# Side-chain substitutions in a nanobody against flagellin N-methylase

The target is flagellin N-methylase from Rhodobacterales: MSIDLTADCSRCAALCCMALAFDKGADFALDKPAGVGCVNLRGDFGCQIHDSRIDAGFSGCLKFDCLGAGQRITQEVFAGVDWRDTPAAIPDIIEAFRILREVHRLHELLGFAADLPLAPAQRDLLHALMEELAPNGGWTADSLNQLPLGRLSSDATSFLGSLKTLAKRGGISGKA

The starting nanobody, numbered sequentially rather than by an antibody scheme, is: EVQLVESGGGLVQAGGSLRLSCVASGIGANVNHMAWYRQPPGNERDWVATIISEFKYYADSVKGRFTVSRDNAKNTLYLQMNSLEPEDTATYYCWDLYIKIWGQGTLVTVSS

Here is the predicted structure of the unmutated complex.
Amino acid sequence: MSIDLTADCSRCAALCCMALAFDKGADFALDKPAGVGCVNLRGDFGCQIHDSRIDAGFSGCLKFDCLGAGQRITQEVFAGVDWRDTPAAIPDIIEAFRILREVHRLHELLGFAADLPLAPAQRDLLHALMEELAPNGGWTADSLNQLPLGRLSSDATSFLGSLKTLAKRGGISGKA
Amino acid sequence: EVQLVESGGGLVQAGGSLRLSCVASGIGANVNHMAWYRQPPGNERDWVATIISEFKYYADSVKGRFTVSRDNAKNTLYLQMNSLEPEDTATYYCWDLYIKIWGQGTLVTVSS
């Protein structure tokens, strides 16, 4: 089961620009509390300084990758929500965004292991772990909130640490 | 755009040591999930080592002799190669597992 880990900000209600706190300094030109939309947001959720973020003192925005969680939370979990119209939902949106981004991060981490020369039993375990992180029916706010994220994170790291002996041949071709 | 540049290759006698570097540069560059490959003359690229987060993995042919590491402050991936053998002669490439790009390679020649 693959997840689209590419951010599509055109389908996102600028969740990172709302959810993240900014600390004024090398990465952000101003302080901003979490849950408050950035002053640079346009009405269409675009960023008015998008092409000049580094020069404007917002290099921190380029260091963050939502791994595709933003558009999924916006479109799939909250049905195209505009948090500016429903401010009471902001805490729930932030929590779901945080959880789903972590789910995507774990899926990405495990996905990197797929390129190792795994033995068949190791590949079966990898597949099972990735399926837990990508249920066929997708996510709801409730299913994300009930997700045992600590156990899933521990299972992923334990799996990666368990790969002491790998298959003797195979792995990534240089043609890629 | 992220670029990977390998360095540290050269001529070394069998039994010697060499350390390769791979510097990642550009907006968003990091070395969190990286691999080393090598291409012996006239052959396909062979996997050497992979680092995923804190976990390190090695091909059987280099276990115990090679060590992969990184310095995040410098966005640099390293490959420490000890007890080098003539069979280690190759162009060594770093590979970014996330962005899926190659560096330009650095030549290592191990003389007997």

All structures and effects on binding here are computed predictions, and none has been tested in an experiment.

## F55->A

In the starting sequence, our initial working design, F55 in the nanobody's CDR2 loop rests against target T157, L160 and G161. What happens when it is trimmed to alanine?

Prediction: The mutant is a poorer predicted binder. A55 makes no consistent contact, and the nanobody docks differently, which suggests that the ring helps hold it in position. F55 stays.

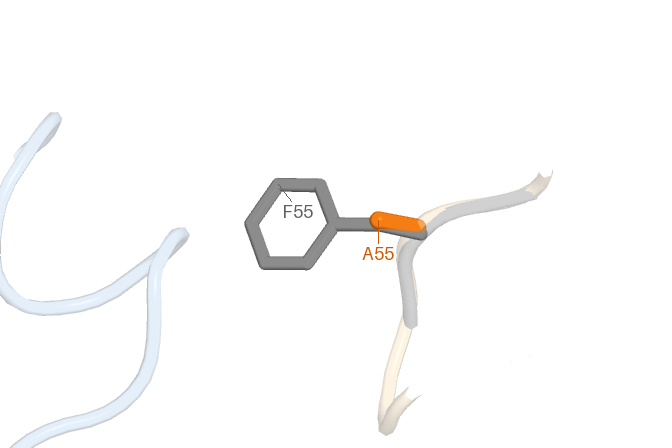
F55->A, with the old binder laid onto the new pose, the old side chain gray and the new one orange; target residues, blue in close-ups, are too distant to appear. Dashes in these pictures mark polar contacts in a single prediction; only those that persist from model to model count as bonds in the text.

## I52->V

Also in CDR2, I52 sits against a nonpolar patch formed by target L109, F112 and A113. How does valine, one carbon smaller, fare there?

Prediction: It scores far below the working design, and the complex can no longer be modeled with confidence. Valine may be too short to fill the space, though no reliable structure is available to confirm this.

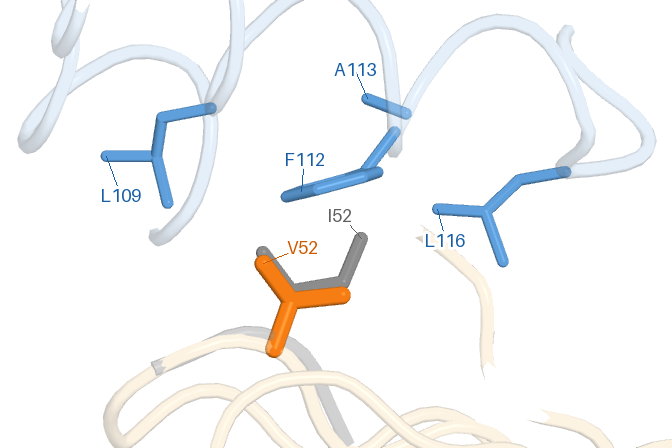
I52->V laid onto the earlier design's pose, with target L109, F112, A113 and L116.

## I52->M

Methionine is longer and more flexible than isoleucine. What does it do in place of nanobody I52, facing target L109, F112 and A113?

Prediction: This mutant scores below the working design. M52 keeps those partners and adds target L160. Elsewhere, nanobody Y37, S53 and W95 gain contacts, while I27 loses target I54 and Y98 loses target E108. Methionine may fit less neatly, shifting the interface at a cost that the added contacts do not repay.

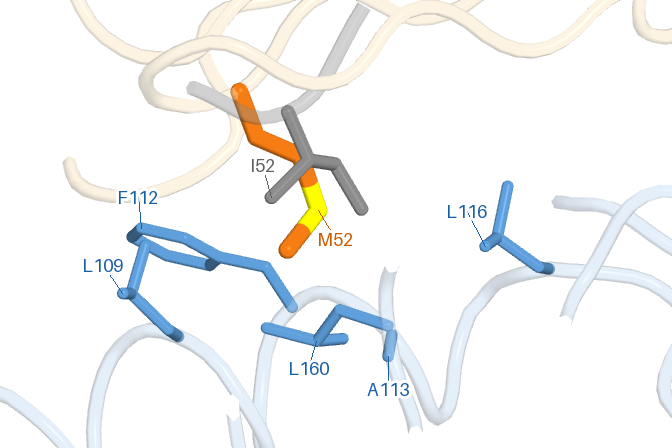
I52->M among target L109, F112, A113, L116 and L160.

## L97->V

L97, in the nanobody's CDR3, leans on the ring of target F112. What is the effect of a shorter side chain that is still hydrophobic?

Prediction: The valine mutant is a much poorer predicted binder, with no dependable placement on the target. Valine branches closer to the backbone, so it may fall short of the ring or disturb the loop.

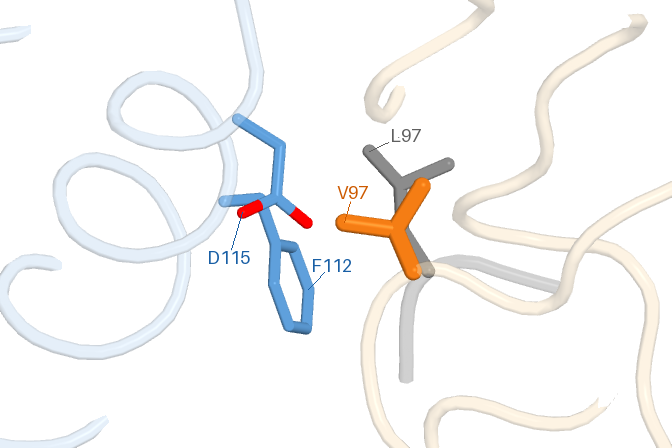
L97->V near target F112 and D115.

## H33->M

H33 in the nanobody's CDR1 also touches target F112. What follows when its ring becomes a flexible methionine chain?

Prediction: The mutant falls far below the working design, and its docking is uncertain. Histidine's compact shape or its polar nitrogens may be needed here.

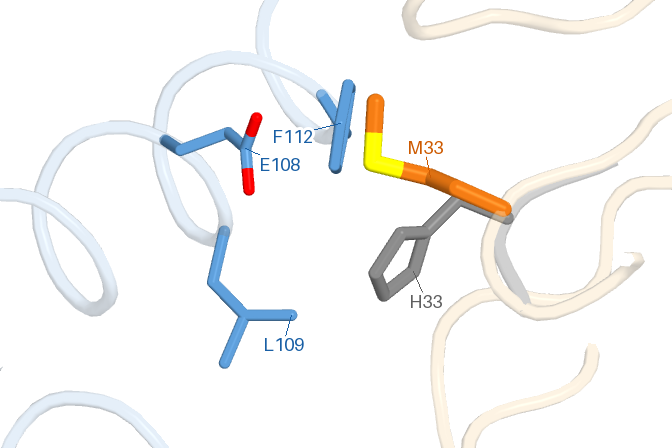
H33->M laid onto the earlier design's pose, with target E108, L109 and F112.

## S53->L

The small, polar S53 in CDR2 only grazes target L109. How does leucine compare?

Prediction: This mutant is a better predicted binder. L53 settles against target L109, although nanobody I52 loses touch with target A113. The gain probably comes from covering a hydrophobic side chain that serine hardly reaches. S53->L joins the working design.

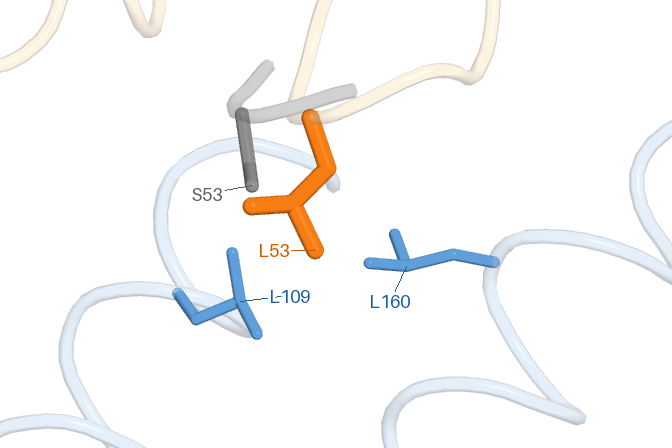
S53->L beside target L109 and L160.

## F55->V

With L53 in place, nanobody F55 still covers target T157, L160 and G161. What if valine takes over that position?

Prediction: The result scores far below the working design. The nanobody adopts another pose, in which V55 merely brushes target D92 and A141. As with alanine, a small nonpolar side chain seems unable to anchor the loop at its original site.

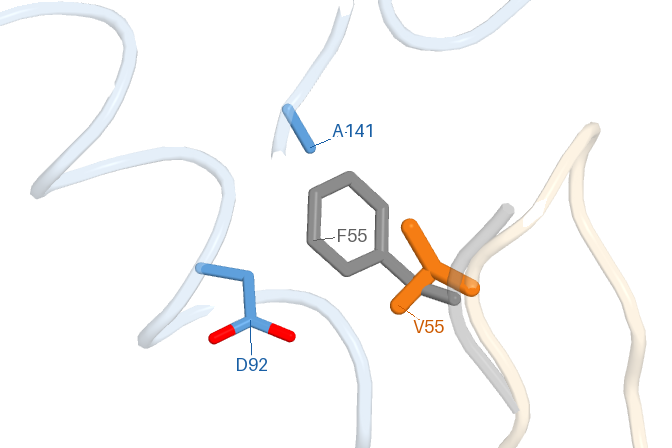
F55->V, with the old binder laid onto the new pose, near target D92 and A141.

## H33->F

Phenylalanine offers a larger, wholly nonpolar ring where nanobody H33 meets target F112. How does that exchange play out?

Prediction: The mutant is a much poorer predicted binder, and no trustworthy arrangement of the complex emerges. Taken with the methionine result, this suggests that neither hydrophobicity nor an aromatic ring is enough. Histidine's size or polarity may be what counts.

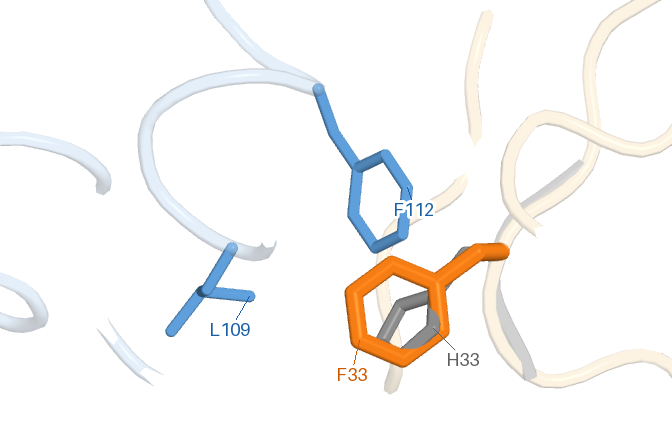
H33->F laid onto the earlier design's pose, with target L109 and F112.

## I27->E

In CDR1, nanobody I27 lies against target I54 and L62. What does a negatively charged glutamate do here?

Prediction: It scores below the working design. E27 still reaches target L62 but loses I54. A carboxylate prefers water or polar partners, so it is probably a poor match for these hydrocarbon side chains.

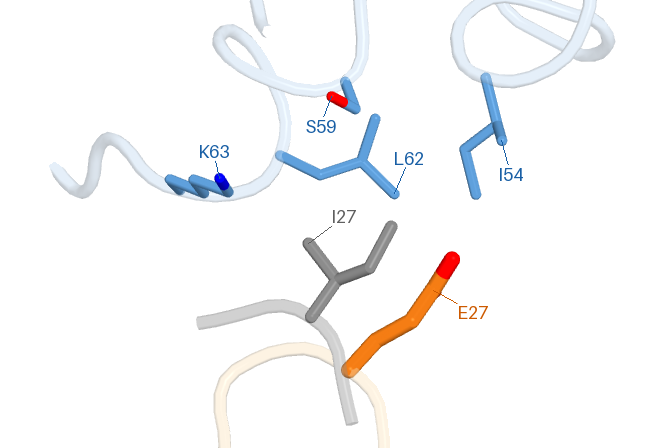
I27->E with target I54, S59, L62 and K63.

## F55->W

Tryptophan enlarges the flat surface that nanobody F55 presents to target T157, L160 and G161. Does the extra size make a difference?

Prediction: The mutant scores about level with the working design, which keeps F55. W55 contacts target T157 and L160 but not G161, and nanobody I27 loses target I54. Meanwhile, nanobody K63 gains a hydrogen bond to the backbone of target K164, and nanobody K100 forms a salt bridge with target D115. These changes may offset each other, and either large ring appears to serve.

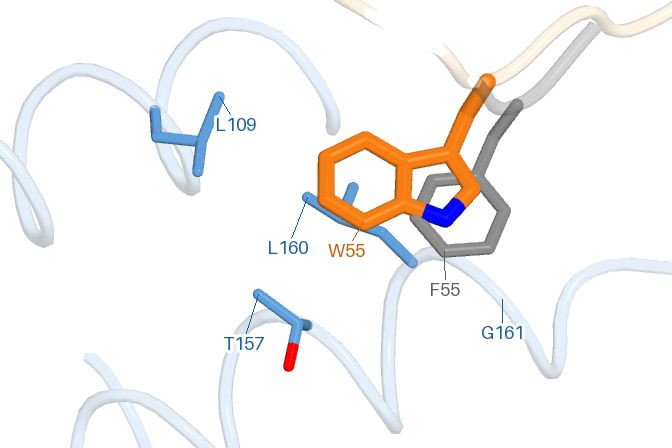
F55->W with target L109, T157, L160 and G161.

## K56->I

K56 in the nanobody's CDR2 has no lasting contact with the target. What comes of replacing this lysine with isoleucine?

Prediction: The mutant scores above the working design and takes its place. I56 has no stable partner on the target either, but nanobody I52 regains target A113. The branched residue might steady CDR2, though its own contacts do not explain the improvement.

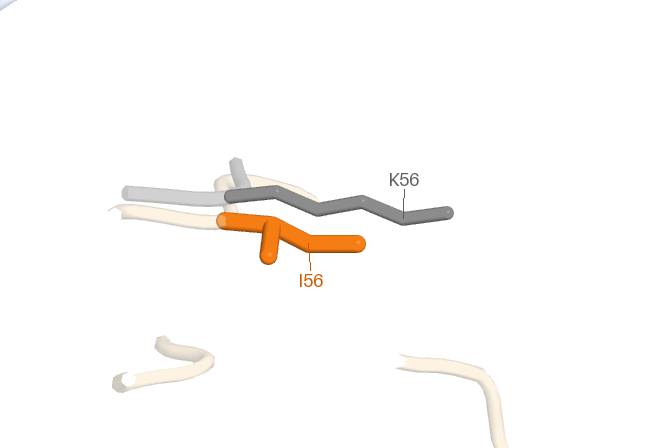
K56->I, with no target residue near enough to be drawn.

## I52->L

In the working design, now carrying L53 and I56, I52 touches target F112, A113 and L160. Leucine has the same atoms with a different branch point. Does that matter?

Prediction: Leucine makes a poorer predicted binder. L52 holds on to target F112 and A113 but loses L160. Since valine and methionine also fall behind, this position seems to call for isoleucine's particular shape as well as its hydrophobicity.

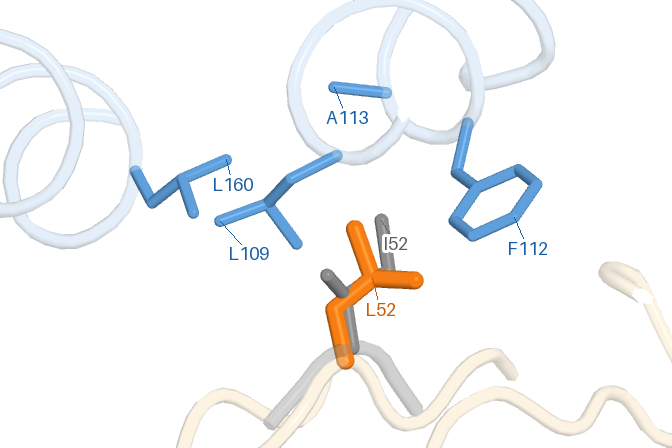
I52->L among target L109, F112, A113 and L160.

## I27->M

Nanobody I27 currently contacts target I54, L62 and K63. How does methionine, uncharged and unbranched, perform in its place?

Prediction: Predicted binding is essentially unchanged, and I27 stays. M27 only skims target I54 and L62, while nanobody W47 picks up target L166. Close packing at this position may be dispensable, which would point to charge as the trouble with glutamate.

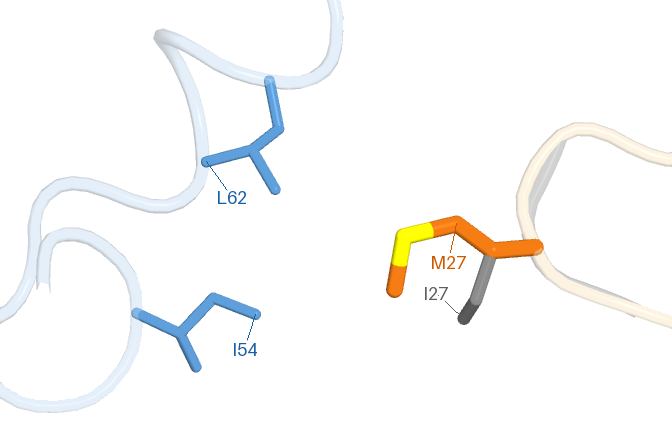
I27->M, with the old binder laid onto the new pose, beside target I54 and L62.

## Y98->R

Y98 in CDR3 hydrogen-bonds to target D65 and lies along target E108 and F112. What changes when this tyrosine becomes arginine?

Prediction: The mutant is a better predicted binder. R98 forms a salt bridge with target D65 and preserves the contacts with E108 and F112. Its positive tip likely suits these acidic surroundings, while its long stem supplies packing. Y98->R is carried forward.

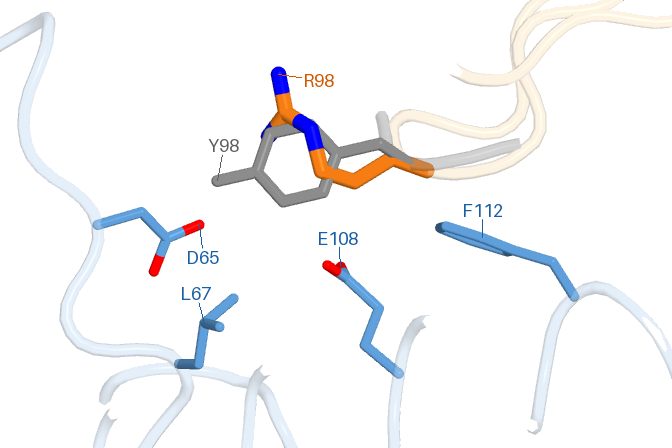
Y98->R with target D65, L67, E108 and F112.

## L97->N

Next to the new arginine, nanobody L97 still touches target F112. What about asparagine, which is polar but branches at the same point as leucine?

Prediction: It scores below the working design. N97 maintains the contact, but an amide is probably a less suitable neighbor for the ring. The drop is milder than with valine, hinting that shape matters, although the two substitutions are made in different working designs.

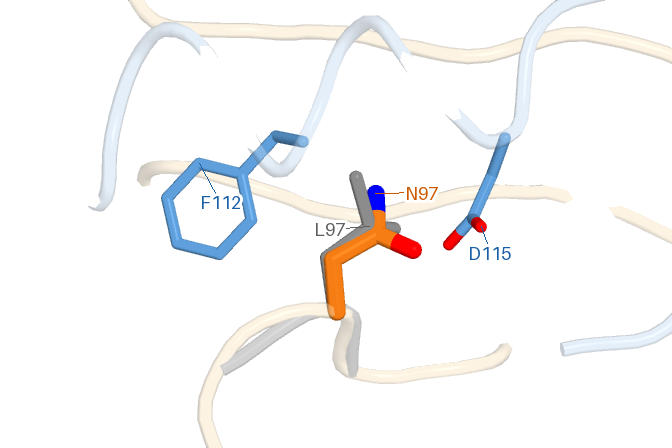
L97->N near target F112 and D115.

## R98->I

Nanobody R98 pairs with target D65 and runs alongside target E108 and F112. What does a compact, hydrophobic isoleucine do there?

Prediction: The mutant scores far below the working design. I98 retains only target F112, and nanobody I52 loses target A113. Giving up both the reach and the polar link to target D65 is the likely cause.

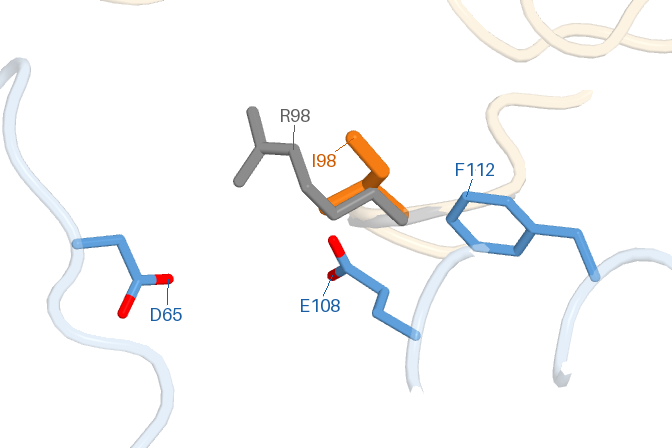
R98->I with target D65, E108 and F112.

## R98->F

Phenylalanine is the original tyrosine without its hydroxyl. How does it compare with nanobody R98 beside target D65, E108 and F112?

Prediction: It gives a much poorer predicted binder. F98 touches target L5, E108 and F112 but cannot bond to D65. Nanobody Y37 gains target I172, while nanobody I52 loses target A113 and L160. Tyrosine and arginine both engage target D65, whereas isoleucine and phenylalanine do not, so packing alone seems insufficient here.

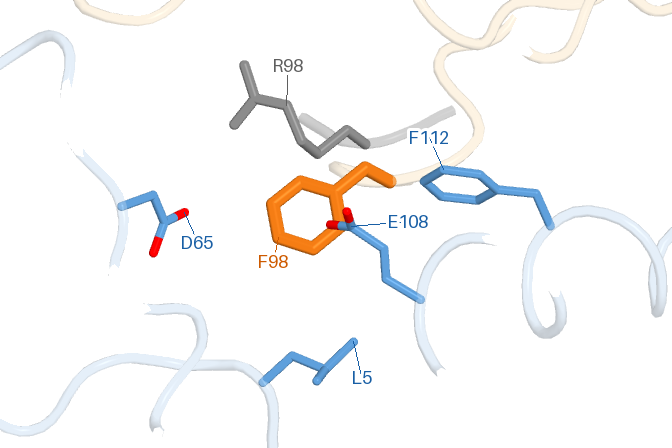
R98->F with target L5, D65, E108 and F112.

## The final design and what this target wants

The best design of the series combines S53->L, K56->I and Y98->R. Its interface is modeled with confidence, and it is a far better predicted binder than the starting nanobody.

Its sequence is: EVQLVESGGGLVQAGGSLRLSCVASGIGANVNHMAWYRQPPGNERDWVATIILEFIYYADSVKGRFTVSRDNAKNTLYLQMNSLEPEDTATYYCWDLRIKIWGQGTLVTVSS

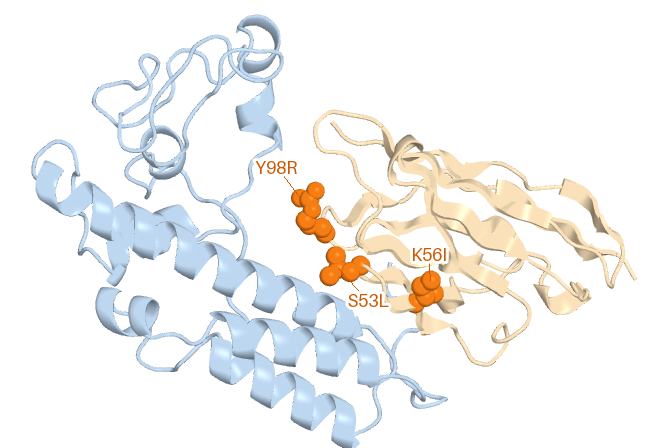
The final complex, with the target pale blue, the nanobody pale orange and the side chains that differ from the start as orange spheres.

The predictions favor a closely fitted, mostly hydrophobic interface around target F112, which nanobody H33, I52, L97 and R98 all touch. Histidine at 33, isoleucine at 52 and leucine at 97 outscore every replacement tried, and leucine at 53 extends the coverage of target L109. Nanobody W47, T50 and Y57 meet target L116, and Y57 also hydrogen-bonds to the backbone of target L160, but these positions are not varied here.

Nanobody position 55 does best with a large aromatic ring against target T157 and L160. Position 98 favors a long side chain that can bond to target D65, with arginine ahead of tyrosine. Position 27 accepts isoleucine or methionine, and position 56 prefers isoleucine to lysine, apparently for indirect reasons.

In the nanobody, the predictions argue against small residues at 55, a negative charge at 27, and purely nonpolar replacements at 33 or 98. They also discourage seemingly conservative swaps at 52 and 97, where valine, just one carbon smaller, sharply lowers predicted binding.